The target is the Impact N-terminal domain-containing protein from Mycoplasmatota.

Target sequence: MDELIIKKSRFISFVYLIKSKEHIKKVIDTLWLEHKKARHICYAFNFIDENGIINAGFNDDGEPKNTAGKAIYDIILLKKMSNVLVVTIRYFGGILLGAGGLIKAYRKSSSNAINSFIERG

Starting minibinder sequence: DVNYAAFTDQEMVDAIEEGLAQIKSVIRRKGVGGLDDDDWRDFAAILEQIAELVRLLRENARRQ

Predicted starting complex, target first:
């Protein structure tokens, strides 16, 4: 399990192929069961559903607005990913990072996970 | 170690927001009765850092 550690906070990112919001809900619910001590489970997605409709969005999950889910979403767009859900889990390490630090952490963790996903082919 | 003295005023305010948002999020998710020792320890650490950030903001205001 690849972790990014920044000022004692741990950031762990996962990439899923996705086609529905119902699947997103199942993934997020399962991750909360597996990561009970996490402070935040943030995510972003874009996909084309069974009806050909584009679904895109993000969730900051208790981080300040536009510091977590938005950062992940920007990386999805930058790397031109389609039909993906990217989730970043944060375990708080006791040190506040600030908005700039949060944005950098979520970008780096999600970018690393996407790169690994692409390399696995 | 984060050097808060190197933050701009807005960065300090944003860090305060991060801390308060986390406390609120944990209480909303778990309820007060569901908080454990790790939660209380994290809250104390957050509040100490917020106090430092407010002190630094006051120091910056004195330079204006």
């Amino acid at each position: 399990m690849d972790e990014l550690i920044i000022k004692k906070s741990r950031f762990i990112s996962f990439v899923y192929l996705i086609k529905s919001k119902e699947h997103i809900k199942k993934v997020i619910d399962t991750l909360w069961l597996e990561h009970k001590k996490a402070r935040h489970i943030c995510y972003a997605f874009n996909f084309i559903d069974e009806n050909g409709i584009i679904n895109a969005g993000f969730n900051d999950d208790g981080e300040p607005k536009n510091t977590a889910g938005k950062a992940i979403y920007d990386i999805i767009l930058l790397k031109k990913m389609s039909n993906v859900l990217v989730v970043t889990i944060r375990y708080f390490g006791g040190i506040l990072l600030g908005a700039g630090g949060l944005i950098k952490a979520y970008r780096k963790s999600s970018s690393n996970a996407i790169n690994s996903f692409i390399e696995r082919g | 170690d984060v050097n808060y003295a190197a933050f701009t005023d807005q960065e300090m305010v944003d860090a305060i927001e991060e801390g308060l948002a986390q406390i609120k999020s944990v209480i909303r998710r778990k309820g007060v009765g569901g908080l454990d020792d790790d939660d209380w320890r994290d809250f104390a650490a957050i509040l100490e850092q917020i106090a430092e950030l407010v002190r630094l903001l006051r120091e910056n205001a004195r330079r204006q």

All structures and binding outcomes here are computed predictions, not measurements.

## Round 1: Glu17 and Glu18

The predicted binding call for Glu17 to Ile with Glu18 to Trp is a large loss against the starting design. Binder Glu18 forms a salt bridge with target Arg90 and hydrogen bonds to the target backbone at Leu97 and Gly98. Trp trades these for packing and a hydrogen bond to target Glu63, while Ile17 loses touch with target Pro64. The lost polar network is a plausible cause, though neither substitution is isolated.

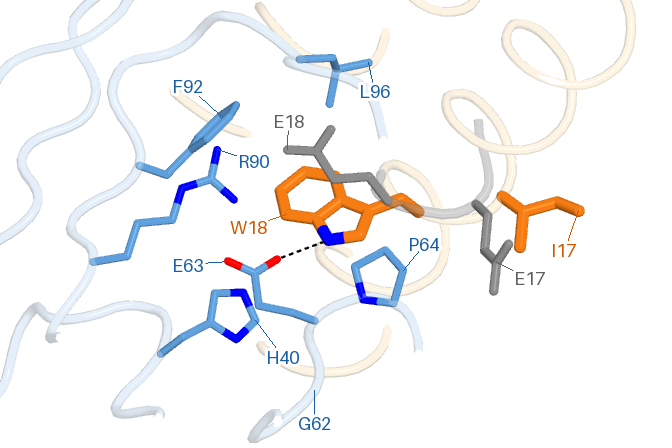
Glu18 to Trp and Glu17 to Ile near target Glu63, Pro64 and Arg90, with old side chains gray, new ones orange and target residues blue. Only one of the repeated predictions is pictured each time, with dashes for its possible hydrogen bonds; the discussion ignores those that don't recur across predictions.

## Round 2: Glu17 and Asp42

With Glu17 to Asp and Asp42 to Gln, the binder is predicted to bind far more weakly than the current lead, still the starting design. The shorter Asp17 only grazes target Pro64. Gln42 stays against target Phe92 but replaces a salt bridge to target Arg39 with a hydrogen bond. New hydrogen bonds from binder Gln22 do not compensate.

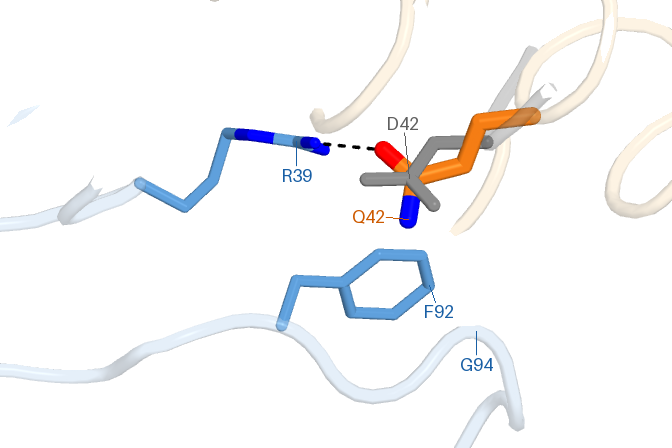
Asp42 to Gln beside target Arg39 and Phe92.

## Round 3: Ser25 and Gln49

Ser25 to Tyr with Gln49 to Val renders the binder far less potent in predicted binding. Tyr25 gains contacts with target His40, Asp61 and Gly62. Val49, however, has no amide to keep Gln's hydrogen bonds to the target backbone at Gly94 and Leu96, which may outweigh that gain.

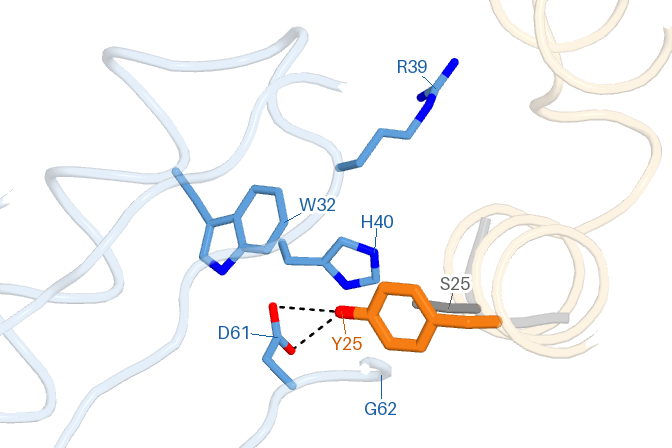
Ser25 to Tyr beside target His40, Asp61 and Gly62.

## Round 4: Glu18

Glu18 to Gln in the binder greatly weakens modelled binding. Gln keeps the packing, but the salt bridge to target Arg90 becomes a hydrogen bond and the bond to target Gly98 disappears. Since the side chains are similar in shape, the negative charge appears important, even with target Glu63 nearby.

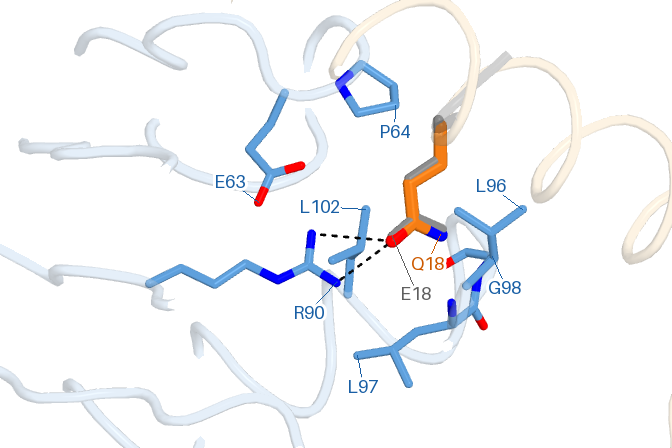
Glu18 to Gln among target Arg90, Leu97 and Gly98.

## Round 5: Arg29

The short version for Arg29 to Tyr: much worse predicted binding. Binder Arg29 lies against target Trp32 and hydrogen bonds to the backbone of target Ala38, whereas Tyr makes no stable contact. Arginine's flexible reach seems worth its proximity to the like-charged target Arg39.

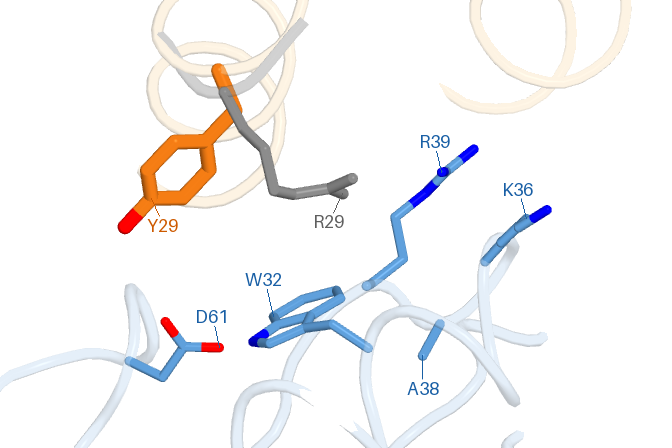
Arg29 to Tyr near target Trp32, Ala38 and Arg39.

## Round 6: Ser25

The computed binding call for Ser25 to His is a gain. The small serine, on the binder's first helix, scarcely reaches the target. His packs against target His40, Asp61 and Gly62 and hydrogen bonds to the target backbone at Arg39 and Asp61, suggesting that its polar ring fills an underused space. The substitution is carried forward.

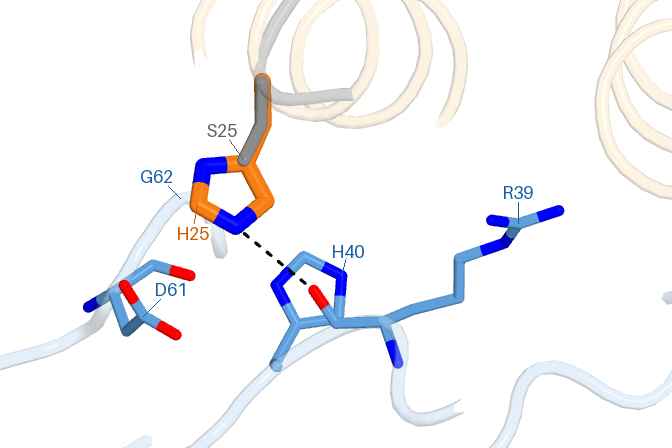
Ser25 to His among target Arg39, His40, Asp61 and Gly62.

## Round 7: Asp38

With Asp38 to Tyr, the binder is expected to bind about as strongly as the current lead. This second-helix position exchanges a salt bridge with target Lys37 for packing against target Arg39, possibly an even trade. Asp38 stays.

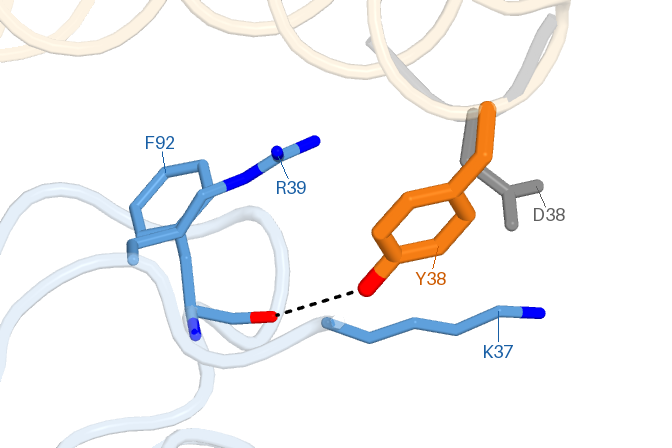
Asp38 to Tyr near target Lys37 and Arg39.

## Round 8: Gln22

Gln22 to Arg renders the binder far less potent in modelled binding. Gln22, on the first helix, rests against target Phe92, but Arg cannot be placed reliably. Repulsion from target Arg39 is conceivable, though no contacts establish the cause.

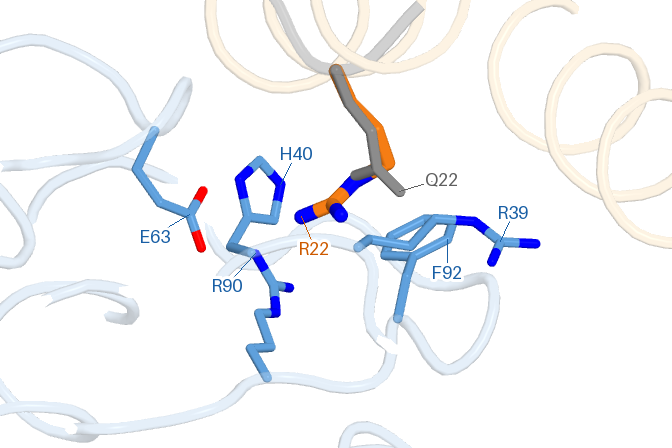
Gln22 to Arg near target Arg39, Arg90 and Phe92.

## Round 9: Gln22

Gln22 to Met in the binder strengthens predicted binding. Met keeps the contact with target Phe92 and adds target Arg39 and His40, so its flexible, nonpolar chain may fit this surface more closely. Binder His25 also exchanges its bond to the target Arg39 backbone for another to target Asp61. Met22 joins the current lead.

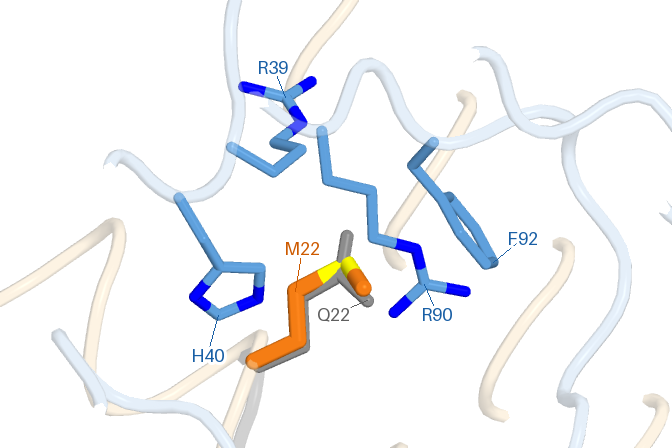
Gln22 to Met beside target Arg39, His40 and Phe92.

## Round 10: Phe7 and Ala21

In short, Phe7 to Trp with Ala21 to Leu gives better predicted binding. Ala21 hardly meets the target, whereas Leu reaches the nonpolar ring of target Pro64. Binder loop position 7 remains marginal, and binder Val2, Tyr4 and Glu17 lose contacts. Leu21 looks the likelier contributor but is not tested alone. Both substitutions are kept.

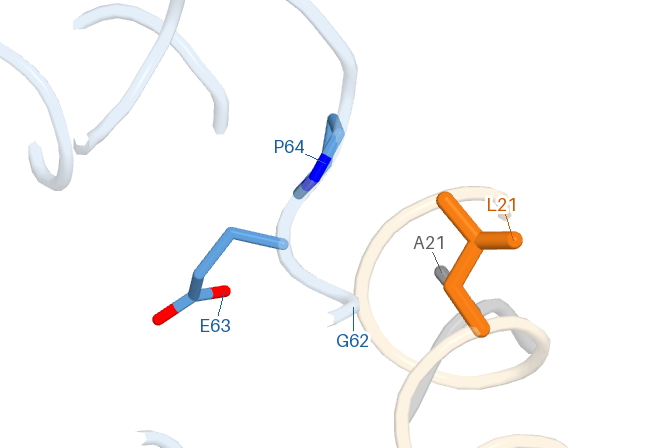
Ala21 to Leu beside target Gly62, Glu63 and Pro64.

## Round 11: Ile46

The predicted binding call for Ile46 to Lys is a large loss. Ile46, on the second helix, sits against target Phe92, and Lys keeps that contact while adding target Leu96. Packing alone does not explain the result; placing a charge between these nonpolar side chains is probably costly.

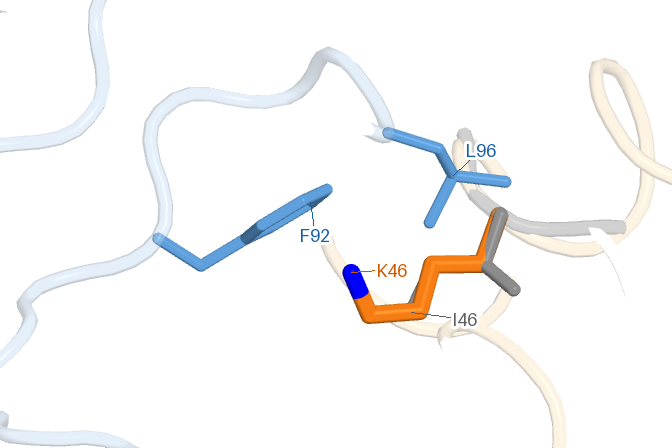
Ile46 to Lys beside target Phe92 and Leu96.

## Round 12: Met22 and Gln49

With Met22 to Phe and Gln49 to Asn, the binder is predicted to bind more weakly than the current lead. Phe22 keeps target Arg39 and Phe92 but loses His40. Asn49 retains an amide yet seems too short to bond to the target backbone at Gly94 and Leu96. Either substitution could be responsible.

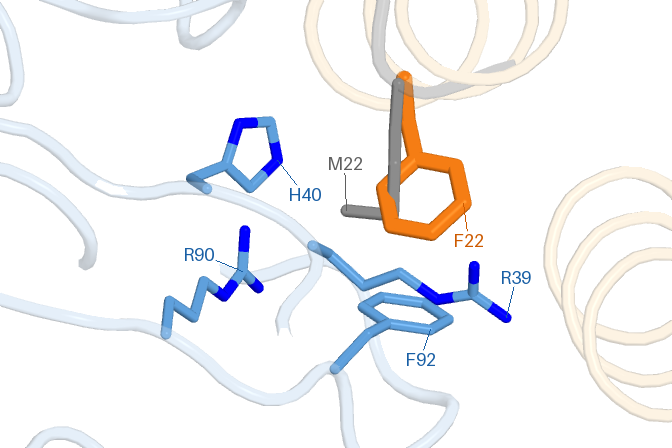
Met22 to Phe near target Arg39, His40 and Phe92.

## Round 13: Asp38

Asp38 to Gln renders the binder neither clearly more nor less potent in computed binding. Gln only brushes target Arg39, and the salt bridges from binder positions 36 and 38 to target Lys37 vanish. These charge pairs apparently contribute little.

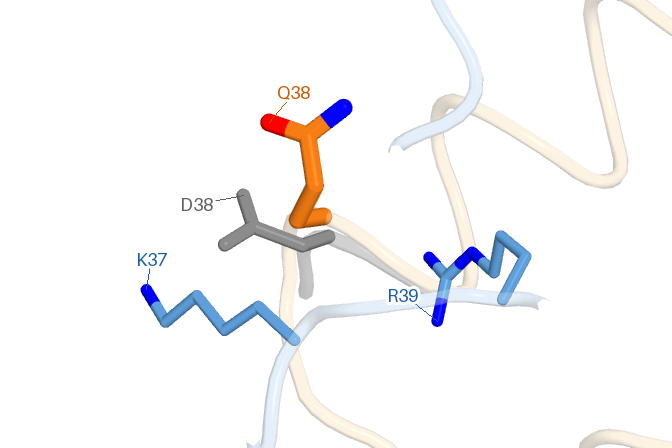
Asp38 to Gln near target Lys37 and Arg39.

## Round 14: Met22

Met22 to Gln in the binder leaves predicted binding about as it is. Gln touches target Arg39 and Phe92 but not His40, while binder His25 regains its bond to the target Arg39 backbone. Methionine's advantage in round 9 may therefore depend on the surrounding sequence, which now includes Trp7 and Leu21. Met22 stays.

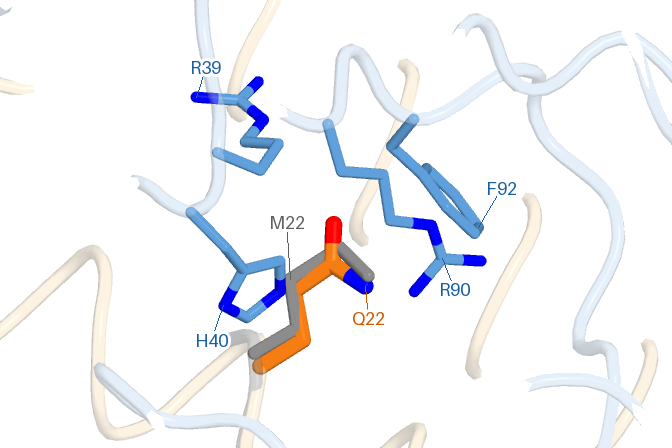
Met22 to Gln near target Arg39, His40 and Phe92.

## Round 15: Asp38

The short version for Asp38 to Glu: essentially no predicted change. The longer acid preserves the salt bridge to target Lys37, although a hydrogen bond from the binder backbone to target Arg39 is lost. The current lead keeps Asp38.

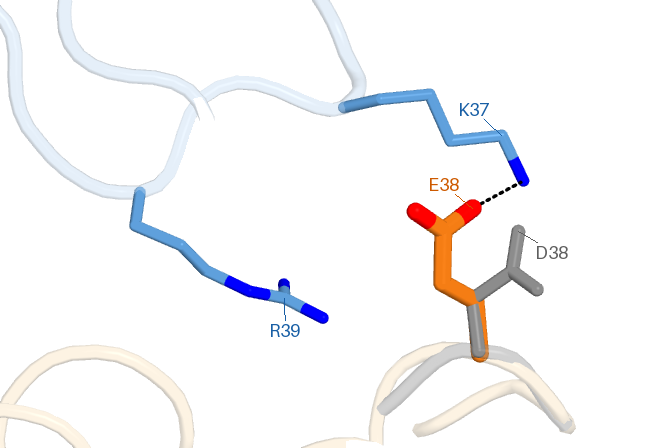
Asp38 to Glu beside target Lys37 and Arg39.

## Round 16: His25 and Gln49

The modelled binding call for His25 to Asn with Gln49 to Asp is a loss. Asn25 gives up histidine's hydrogen bonds to target Asp61, and Asp49 loses those to target Gly94 and Leu96. Both shorter side chains seem to lack reach, but their effects cannot be separated.

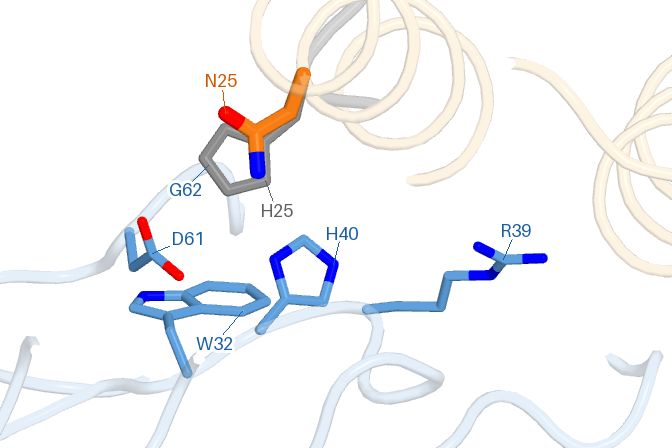
His25 to Asn near target His40, Asp61 and Gly62.

## Round 17: Leu21 and Met22

With Leu21 to Ala and Met22 to Asn, the binder is expected to bind more weakly than the current lead. Ala21 no longer reaches target Pro64. Asn22 hydrogen bonds to target Arg39 but leaves target His40 and Phe92. Reduced nonpolar packing along the first helix is a plausible explanation.

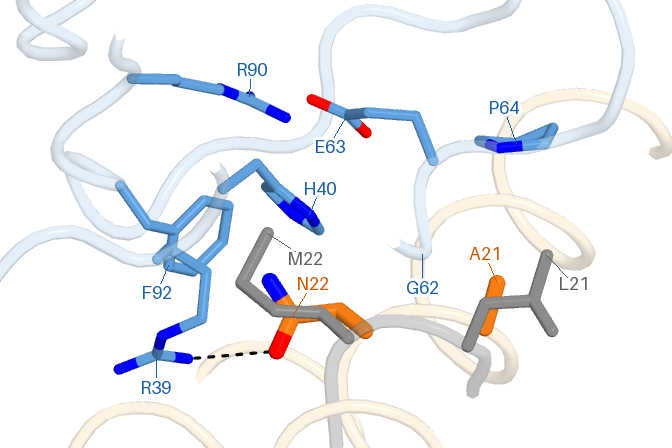
Met22 to Asn and Leu21 to Ala near target Arg39, Pro64 and Phe92.

## Round 18: Ala15

Ala15 to Thr leaves the binder about equally potent in predicted binding. The larger Thr packs against target Leu96 and Gly98, which Ala only skims, and binder Ile46 also reaches target Leu96. The added contacts bring no evident benefit, and Ala15 stays.

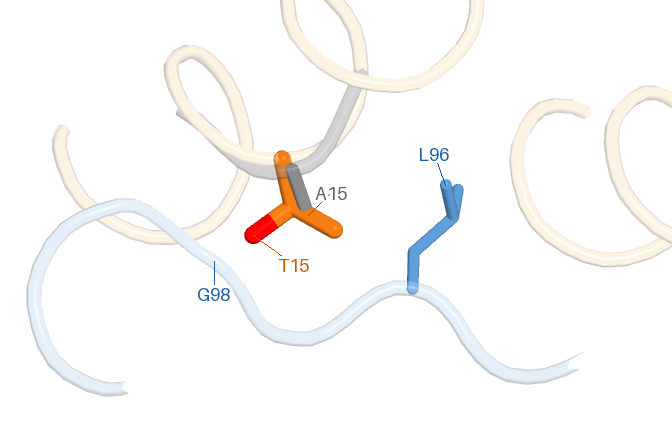
Ala15 to Thr beside target Leu96 and Gly98.

## Final design and target preferences

The best design is the lead from round 10, carrying Phe7 to Trp, Ala21 to Leu, Gln22 to Met and Ser25 to His. It is predicted to bind far better than the start, with a confidently modelled interface.

Final sequence: DVNYAAWTDQEMVDAIEEGLLMIKHVIRRKGVGGLDDDDWRDFAAILEQIAELVRLLRENARRQ

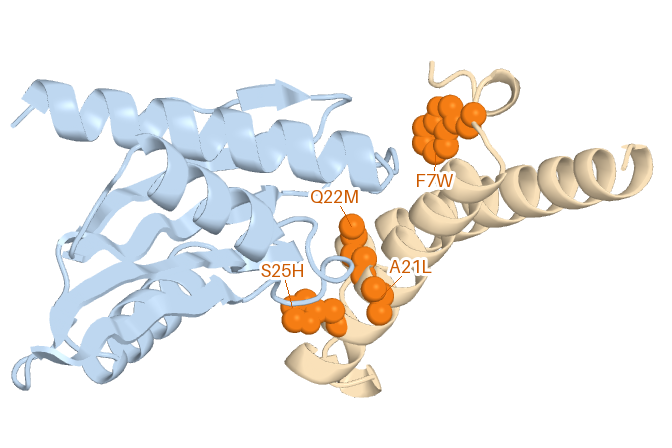
The final complex, with the target pale blue, the binder pale orange and side chains that differ from the start as orange spheres.

On the binder's first helix, the predictions favor Glu18, whose carboxylate engages target Arg90 and the Leu97–Gly98 backbone, His25 against target Asp61, and Arg29 beside target Trp32. They also favor nonpolar Ile46 against target Phe92, and a flexible, uncharged Met or Gln at binder position 22. Paired substitutions suggest, less firmly, Leu21 on target Pro64, an acid at position 42 for target Arg39, and the long amide of Gln49 for the target backbone at Gly94 and Leu96.

Binder position 38 tolerates varied side chains, and position 15 accepts Thr. The predictions argue against neutralizing Glu18, replacing Arg29 with Tyr, placing positive charge at position 22 or 46, and probably shortening Gln49.